Q: How can a binder grip a surface made largely of loops, exposed backbone and polar side chains, with only scattered hydrophobic footholds? The target is an acyl-CoA dehydrogenase/oxidase C-terminal domain-containing protein from Hyphomicrobiales.

Target sequence: MIDDPRGFGLKKPALAAAFSDDLREAVHGLAEDDFRAVLPILVEHGLLQLFVSPLEQGGYSYTGDWKSVLGCLSEIGGIDLSTARLLEGHLNVLQLVSLYGSTAQQNFVLETVQNGGMLGVWGADGREPVKLDGVEGTSAWCLSGSKRYASGAGVLRAALVPISQKDGPMQLLLLPVDDPSRVDLSSWHYRGMQRTASGTYSFENLTVGPEAFVGQPDCYRLEPWFVGGIWRCAAAQLGAIEAIVKIIAWELNDNGRAEHPLQRARIGRAIMQARTARLWIEDAAQRVETTRPNADADEIAQTVALSAYSRLVTEEAAMSVIDLAERALGLGSFENSHPVERLTRDLAVYIRQANPDAVLLQHGRVLASSL

Starting 67-residue minibinder: MMYRLSDNEKLYTIPQDKEQTGEYSVTAQLQRTNKKTGKSKYYYVIVPFKNKEEMEAFLEAVAEALK

Backbone model:
């Protein structure tokens, strides 16, 4: 039984129609790499603090239940994947700082979002990895190196910056990243996701004190919270998958071609793929977000493995739905003005994550041992 | 008592307080760097405290001991 026209079992009130309409209008008129005009729309409609509840004693509670977060990210992903990617990073910061941040860091995050500032997480090192070096005679560190694929560079107010240390713990820092002299946006040379403002951010000669450190050593890698980014990114991708399916069905019905047996088959296969991805993503989201802090190691390992597999299922569904859209709609699906063109181009880039064969191999052993 | 750091060692104290949960702790971390490779090894302990005042007293005592 399907109660929602989107057909996937989650019954979360969509983001207001006014927001969705404003977002569609904004992204229609923007250059492919310009996020700055989108941010005011998010601010005006309250998206940056949607899942934040201030606490009387200071700090905040993260109120993003998995159903509401999935609904938010998928609805935006069906309109503009770059916006959904940036918001996913923002929500990740809200959760991580609520889990691991000091009261002062939580107050900083709360003030930032209340003043229209967006946040993000920058995990990928540039050519020179980010390093922490102690400053002689002080309690401070000097940073060096850079982050690449830094989504929102030049737009974010602050970022969580995980710093890997060979033979040492991973340190997580919360840093202001609003210095435009440190930004290089010229490095994103890919066919899609250009509105993420994914560039390089330099940390050379940045001095930080102990107040920048979030949580205990290695806390960023603590499961299941670390894999939470998998289901959130997949939720955004799901939104695009479902939007593409709706566009295929609508256009074929509108032009009378949905009655052709091969086109009906393509619509059916597209629906099957979207439904399959949704079910896997919902399961991953629920497992991750309802795992108890003291769950045993086998339960956590199973949650991580199934979450990693939800990424692979979503990738397969996305590739299938892109192919079906291109076959069903033909050359018109490649027109710059066609609503499906940007979605497929962005989705094709967004699903390309590292090492899918390694993910399959590693977690297959974990899941097989639990049979 | 005085611990003397080698020139390739640095000791850090990183406080963490969460007033909303009453959790106070300090991570005391020693970084020891191999001068030839620039690679570091880390040793740390996490010290819990009942309240912020005890945590701050600990931080002052460590800072004084390292002078």
């Amino acid at each position: 039984m399907i109660d929602d026209p989107r057909g996937f079992g989650l019954k979360k009130p969509a983001l207001a129609a006014a927001f969705s309409d404003d977002l569609r209008e904004a992204v229609h008129g923007l250059a492919e790499d310009d996020f700055r005009a989108v941010l005011p729309i998010l601010v005006e409609h309250g998206l940056l603090q949607l899942f934040v509840s201030p606490l009387e004693q200071g700090g905040y509670s993260y109120t993003g239940d998995w159903k509401s977060v999935l609904g938010c990210l998928s609805e935006i992903g069906g309109i503009d994947l770059s916006t959904a990617r940036l918001l996913e990073g923002h929500l990740n910061v809200l959760q991580l700082v609520s889990l691991y941040g000091s009261t002062a860091q939580q107050n900083f995050v709360l003030e930032t979002v209340q003043n229209g500032g967006m946040l993000g997480v920058w995990g990928a090192d540039g050519r020179e990895p980010v390093k922490l070096d102690g400053v002689e005679g002080t309690s401070a560190w000097c940073l060096s190196g850079s982050k690449r694929y830094a989504s929102g560079a030049g737009v974010l107010r602050a970022a969580l910056v995980p710093i890997s240390q060979k033979d040492g713990p991973m340190q997580l820092l919360l840093l202001p990243v609003d210095d435009p002299s440190r930004v290089d946006l010229s490095s994103w040379h890919y066919r899609g996701m250009q509105r993420t403002a994914s560039g390089t951010y330099s940390f050379e000669n940045l001095t930080v004190g102990p107040e920048a450190f979030v949580g205990q050593p290695d806390c960023y890698r603590l499961e299941p919270w670390f894999v939470g980014g998998i289901w959130r990114c997949a939720a955004a991708q799901l939104g695009a998958i479902e939007a593409i399916v709706k566009i295929i069905a609508w256009e074929l019905n509108d032009n009378g071609r949905a009655e052709h047996p091969l086109q009906r088959a393509r619509i059916g296969r597209a629906i099957m793929q979207a439904r399959t991805a949704r079910l896997w993503i919902e399961d991953a989201a629920q497992r991750v977000e309802t795992t108890r802090p003291n769950a045993d190691a086998d339960e956590i390992a199973q949650t991580v493995a199934l979450s990693a597999y939800s990424r692979l299922v979503t990738e397969e569904a996305a590739m299938s739905v892109i192919d079906l859209a291109e076959r069903a709609l033909g050359l018109g699906s490649f027109e710059n003005s066609h609503p499906v063109e940007r979605l497929t181009r962005d989705l094709a880039v967004y699903i390309r994550q590292a090492n899918p064969d390694a993910v399959l191999l590693q977690h297959g052993r974990v899941l097989a041992s639990s049979l | 008592m005085m611990y003397r750091l080698s020139d390739n060692e640095k000791l850090y104290t990183i406080p963490q307080d969460k007033e909303q949960t009453g959790e106070y702790s300090v991570t005391a971390q020693l970084q020891r760097t191999n001068k030839k490779t620039g690679k570091s090894k880390y040793y740390y302990v996490i010290v819990p405290f009942k309240n912020k005042e005890e945590m701050e007293a600990f931080l002052e005592a460590v800072a004084e001991a390292l002078k």

A: Burying polar groups strips away their water, so a binder generally has to supply replacement hydrogen bonds as well as a matching shape. Every structure and outcome here is a computed prediction, not a measurement.

Q: The first trial puts phenylalanine in place of both Tyr12 and Tyr44, and arginine in place of Ile14. What happens?

A: Tyr12 touches target Gly134 and Trp141, Ile14 target Trp141 and Phe213, and Tyr44 target Pro169 and Pro217. The changes are predicted to impair binding and are dropped. No reliable complex emerges, though a charge may be unwelcome where isoleucine covers aromatic rings.

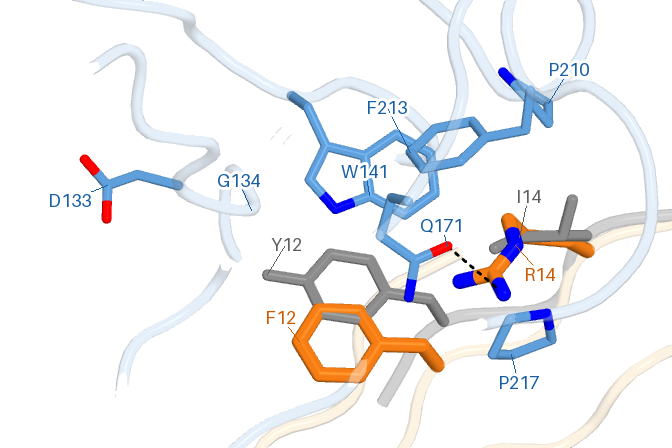
Arginine in place of Ile14 and phenylalanine in place of Tyr12, with old side chains gray, new ones orange and target residues, including Trp141 and Phe213, blue. Dashes in these pictures mark polar contacts in a single prediction; only those that persist from model to model count as bonds in the text.

Q: What about glutamate in place of Asp17?

A: Asp17 shares a backbone hydrogen bond with target Thr103. The variant is expected to be a stronger binder and becomes the best design so far. Glu17 only grazes target Ser102 and Thr103, which does not explain the gain, although binder Met1 and Met2 find new contacts elsewhere.

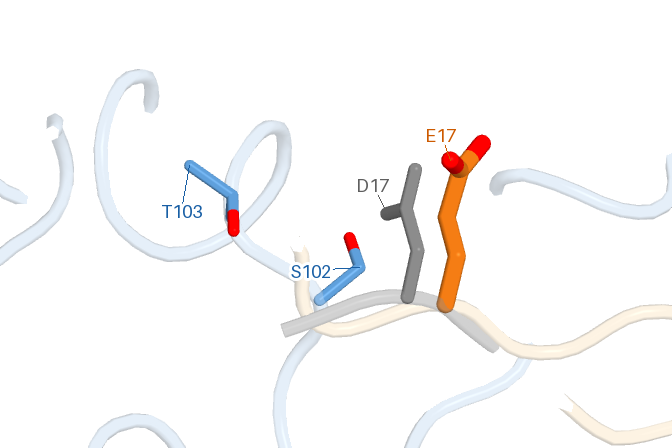
Glutamate in place of Asp17, beside target Ser102 and Thr103.

Q: And histidine in place of Met2?

A: Met2 lies along target Gly134 to Glu136, pairing its backbone with Gly137 and Thr138. Histidine is predicted to impair binding, so methionine stays. The new residue hydrogen-bonds to target Thr138 and Trp141, but perhaps that does not repay burying a polar ring.

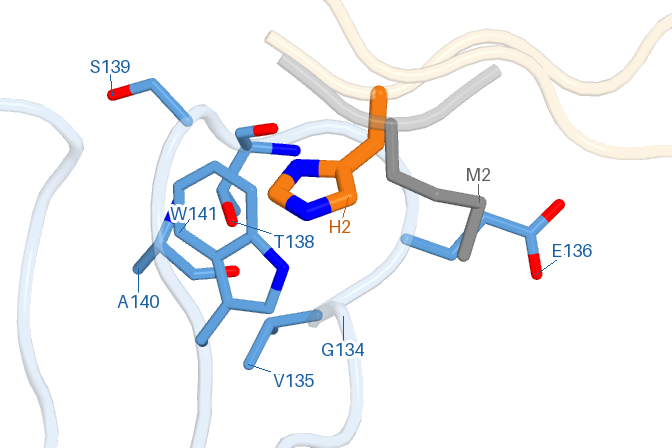
Histidine in place of Met2, near target Thr138 and Trp141.

Q: How do leucine in place of Lys18 and valine in place of Tyr44 fare?

A: Lys18 hydrogen-bonds to the backbone of target Ser98 and Leu99, while Tyr44 rests on target Pro169 and Pro217. A weaker binder is expected, and neither change is kept. Leucine touches target Tyr100 and Gly101 but lacks a side-chain donor, and valine no longer reaches Pro217. Either loss could matter.

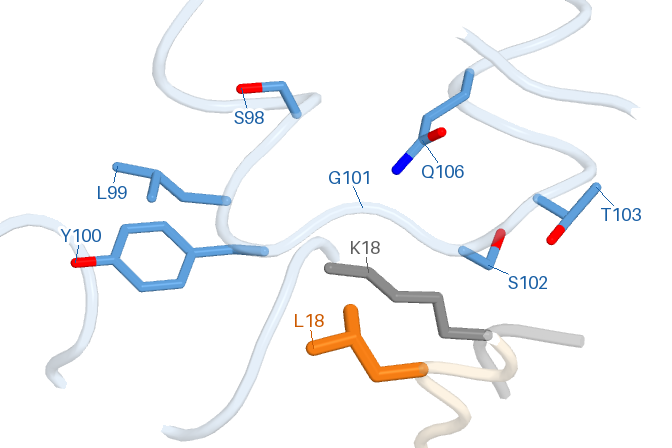
Leucine in place of Lys18, beside target Ser98 to Thr103.

Q: Suppose we have tyrosine in place of Gln16 and glutamate in place of Lys18?

A: Both original residues bond to target backbone, Gln16 at Phe213 and Gly215, Lys18 at Ser98 and Leu99. The pair is predicted to impair binding severely and is discarded. Tyr16 merely leans on Gly215, and Glu18 turns to target Thr103, which loses bonds to binder Glu19 and Gln20. An acid probably suits backbone carbonyls poorly, though its effect is not isolated.

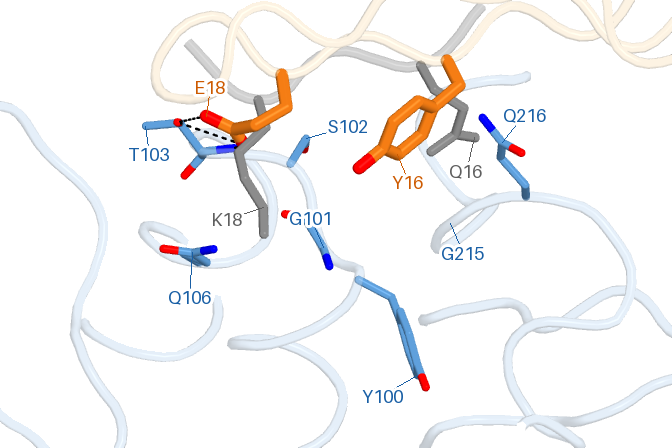
Glutamate in place of Lys18 and tyrosine in place of Gln16, near target Thr103 and Gly215.

Q: What of isoleucine in place of Met2, arginine in place of Lys18 and glutamate in place of Lys39?

A: Met2 and Lys18 hold the contacts already described, and Lys39 has no lasting partner. Together the changes are predicted to improve binding, and all are carried forward. Ile2 extends its reach to target Ser139, Ala140 and Trp141, Arg18 adds a bond to the backbone of target Gly101, and Glu39 forms a salt bridge with target Lys166. Binder Lys10 also pairs with target Asp133. Broader packing and matched charges may share the credit.

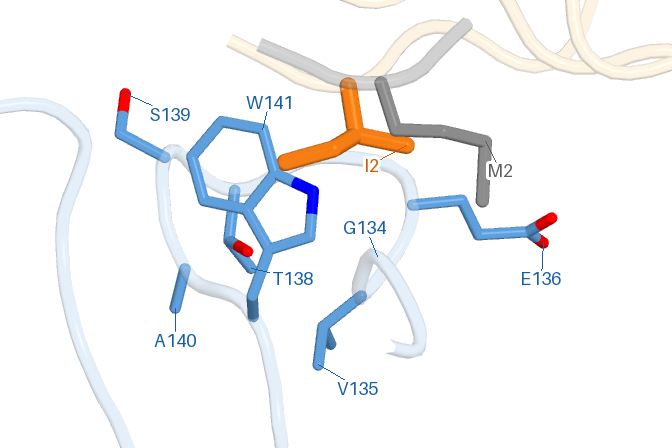
Isoleucine in place of Met2, among target Gly134, Ser139 and Trp141.

Q: What follows from aspartate in place of Lys10 and glutamine in place of Glu17?

A: Lys10 engages target Asp133 and the Gly134 backbone, while Glu17 now pairs backbones with target Thr103. This is expected to be a much weaker binder and is set aside. Asp10 has no stable contact, Gln17 only brushes the target, and the salt bridge from binder Glu39 disappears. Repulsion from target Asp133 plausibly contributes.

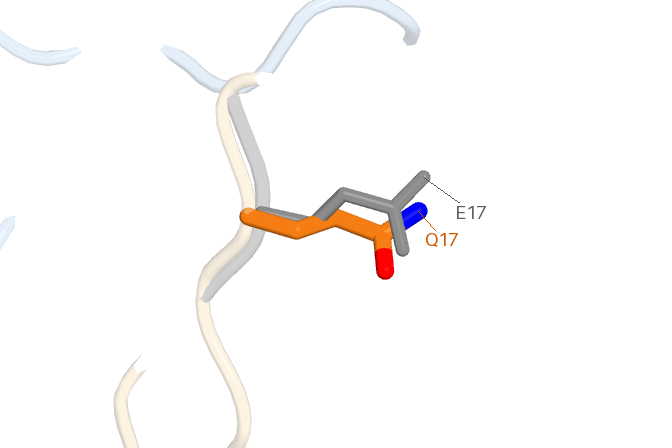
Glutamine in place of Glu17, with no target residue close enough to draw.

Q: And arginine in place of Met1, with lysine in place of Glu17?

A: Met1 sits against target Gly137, Thr138 and Ser139, and Glu17 has its backbone bond to target Thr103. The changes are predicted to impair binding greatly, so both are dropped. Without a dependable model of the complex, contacts cannot say why.

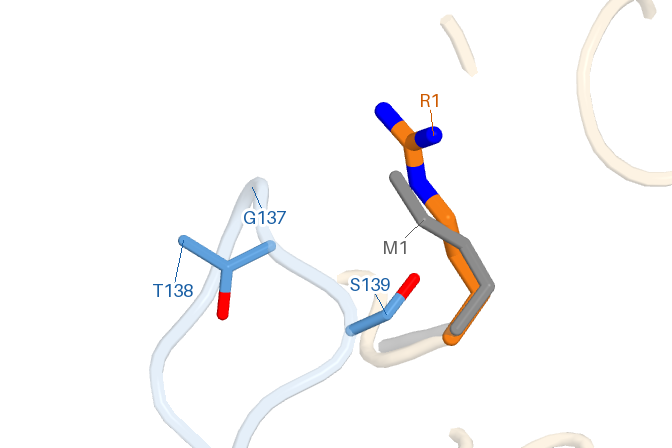
Arginine in place of Met1, beside target Gly137, Thr138 and Ser139.

Q: How about alanine in place of Arg18, arginine in place of Tyr42 and phenylalanine in place of Tyr44?

A: Arg18 bonds to target Ser98, Leu99 and Gly101, Tyr42 covers target Gln165, Gly168 and Pro169, and Tyr44 spans target Pro169 and Pro217. A far weaker binder is expected, and nothing is kept. Its placement is uncertain, but losing arginine's donors and an aromatic ring could both hurt.

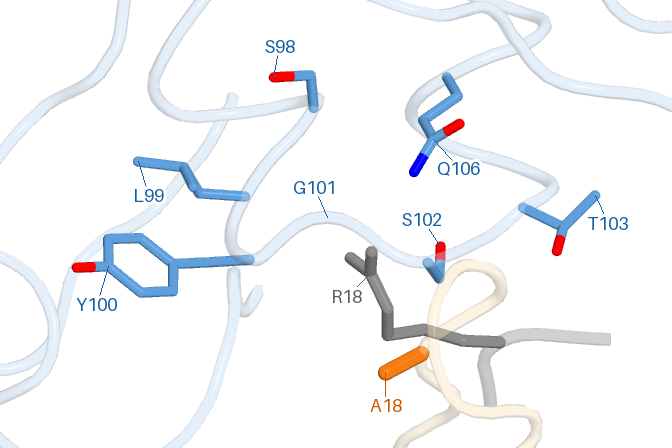
Alanine in place of Arg18, overlaid on the earlier design's pose, near target Ser98, Leu99 and Gly101.

Q: What does histidine in place of Gln20 do?

A: From a binder loop, Gln20 hydrogen-bonds to target Thr103 and Gln106. Histidine is predicted to improve binding and joins the best design so far. It keeps those bonds, rests against both residues and bonds to Thr103 through its own backbone too. The ring seems to add packing while preserving the polar fit.

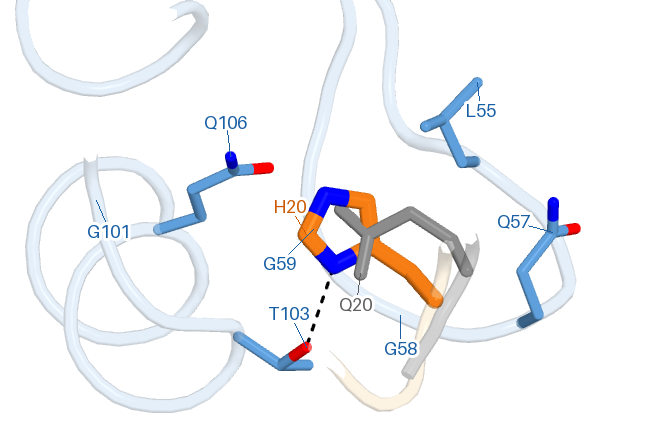
Histidine in place of Gln20, near target Gln57, Thr103 and Gln106.

Q: And phenylalanine in place of Gln16, with threonine in place of Ile46?

A: Gln16 now bonds to the backbone of target Tyr100 and touches Ser102, while Ile46 meets target Gln216. The result is expected to be a stronger binder, and both changes stay. Phe16 lies over target Gly101 and Ser102, and Thr46 still meets Gln216. A flat ring may suit the exposed backbone, or threonine its polar neighbour.

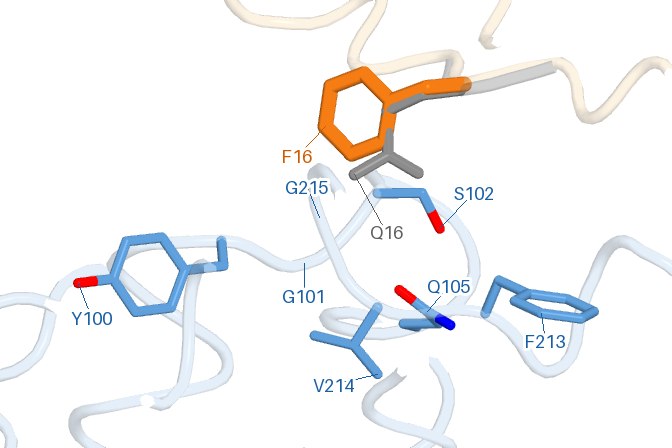
Phenylalanine in place of Gln16, beside target Gly101 and Ser102.

Q: What about phenylalanine in place of Arg18 and alanine in place of Lys41?

A: Arg18 bonds to the backbone of target Leu99 and Gly101, whereas Lys41 hardly reaches target Asp167. The pair is predicted to impair binding sharply and is rejected. No trustworthy arrangement emerges, but the loss of arginine's hydrogen bonds seems the likelier cause.

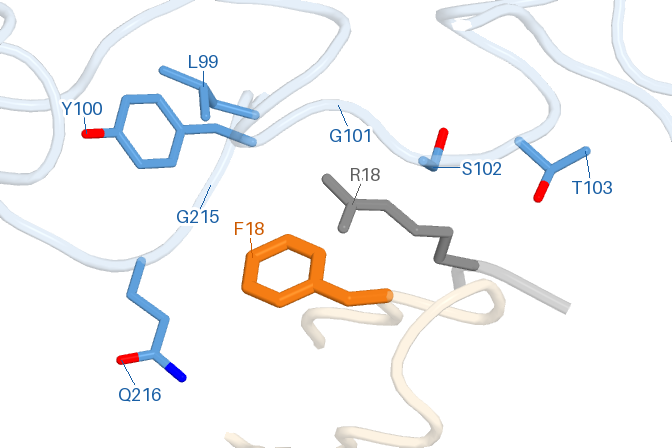
Phenylalanine in place of Arg18, near target Leu99 and Gly101.

Q: How does a trial with histidine in place of Tyr12, leucine in place of Arg18 and asparagine in place of Glu19 turn out?

A: Tyr12 rests on target Trp141, Arg18 holds the same target backbone, and Glu19 touches target Thr103 and bonds to it by its backbone. The variant is expected to be a much weaker binder and goes no further. His12 and Asn19 hydrogen-bond to those same partners, but Leu18 merely touches target Tyr100, and binder Phe16 leaves target Gly101 and Ser102. The lost grip on that backbone may outweigh the new bonds.

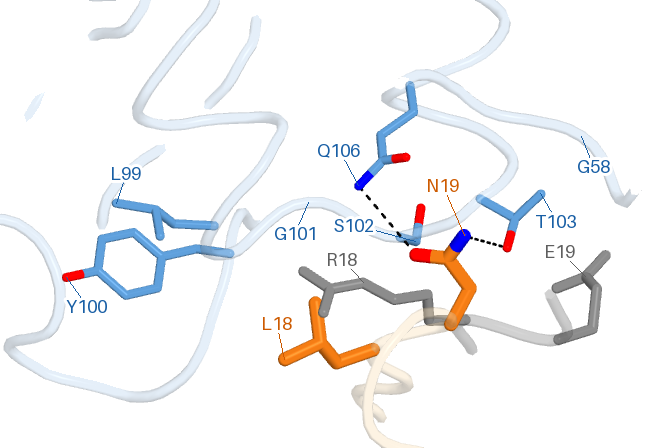
Leucine in place of Arg18 and asparagine in place of Glu19, near target Tyr100 and Thr103.

Q: And glutamine in place of Tyr12, proline in place of Glu17 and lysine in place of Glu19?

A: Tyr12 contacts target Trp141, and both glutamates bond through their backbones to target Thr103. These changes are predicted to impair binding heavily and are not adopted. Gln12 hydrogen-bonds to Trp141, but both backbone bonds vanish. Proline, which lacks an amide hydrogen, may distort the strand.

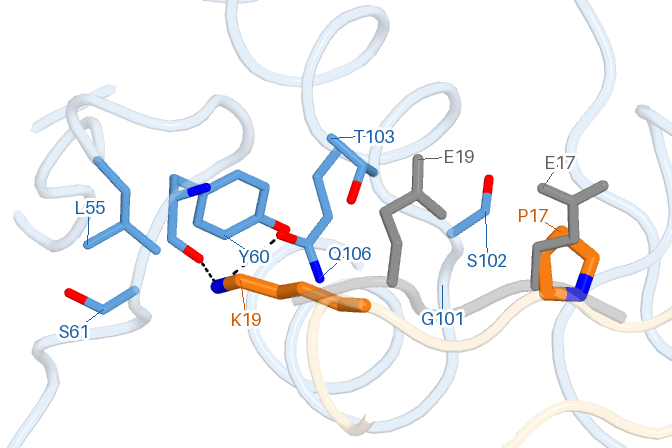
Lysine in place of Glu19 and proline in place of Glu17, near target Ser102 and Thr103, with the old binder overlaid on the new pose.

Q: Which design is best overall?

A: The one carrying Ile2, Phe16, Glu17, Arg18, His20, Glu39 and Thr46. It has a confidently modelled interface and is expected to be a far stronger binder than the start.

Final sequence: MIYRLSDNEKLYTIPFEREHTGEYSVTAQLQRTNKKTGESKYYYVTVPFKNKEEMEAFLEAVAEALK

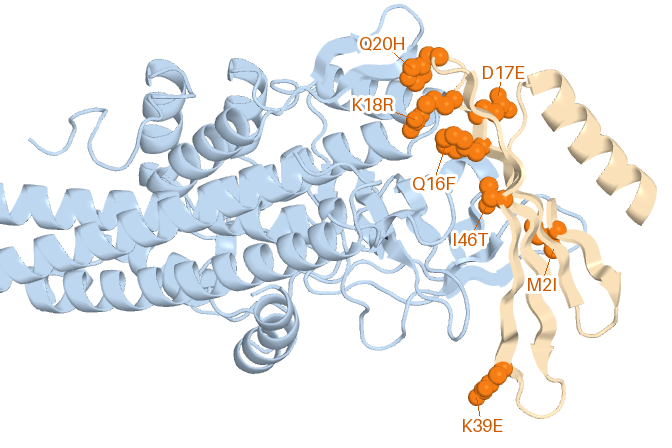
The final complex, with the target pale blue, the binder pale orange and side chains that differ from the start as orange spheres.

Q: So what does this target want from a binder?

A: The predictions favor a long, positive hydrogen-bond donor at binder position 18, facing the backbone of target Leu99 and Gly101. Nearby, they favor glutamate at 17 and histidine at 20, engaging target Thr103, the only gains traced to single changes.

They also favor hydrophobic or aromatic side chains at binder positions 2, 12 and 14 around target Trp141, a ring at 16 over target Gly101, and tyrosines at 42 and 44 against target Pro169. Binder Lys10 and Glu39 complement target Asp133 and Lys166. Most of this rests on combined changes, so it is less certain.

They disfavor histidine at binder position 2, a nonpolar or acidic residue at 18, and combinations that reverse the charge at 10 or 17 or disturb the backbone bonds to target Thr103.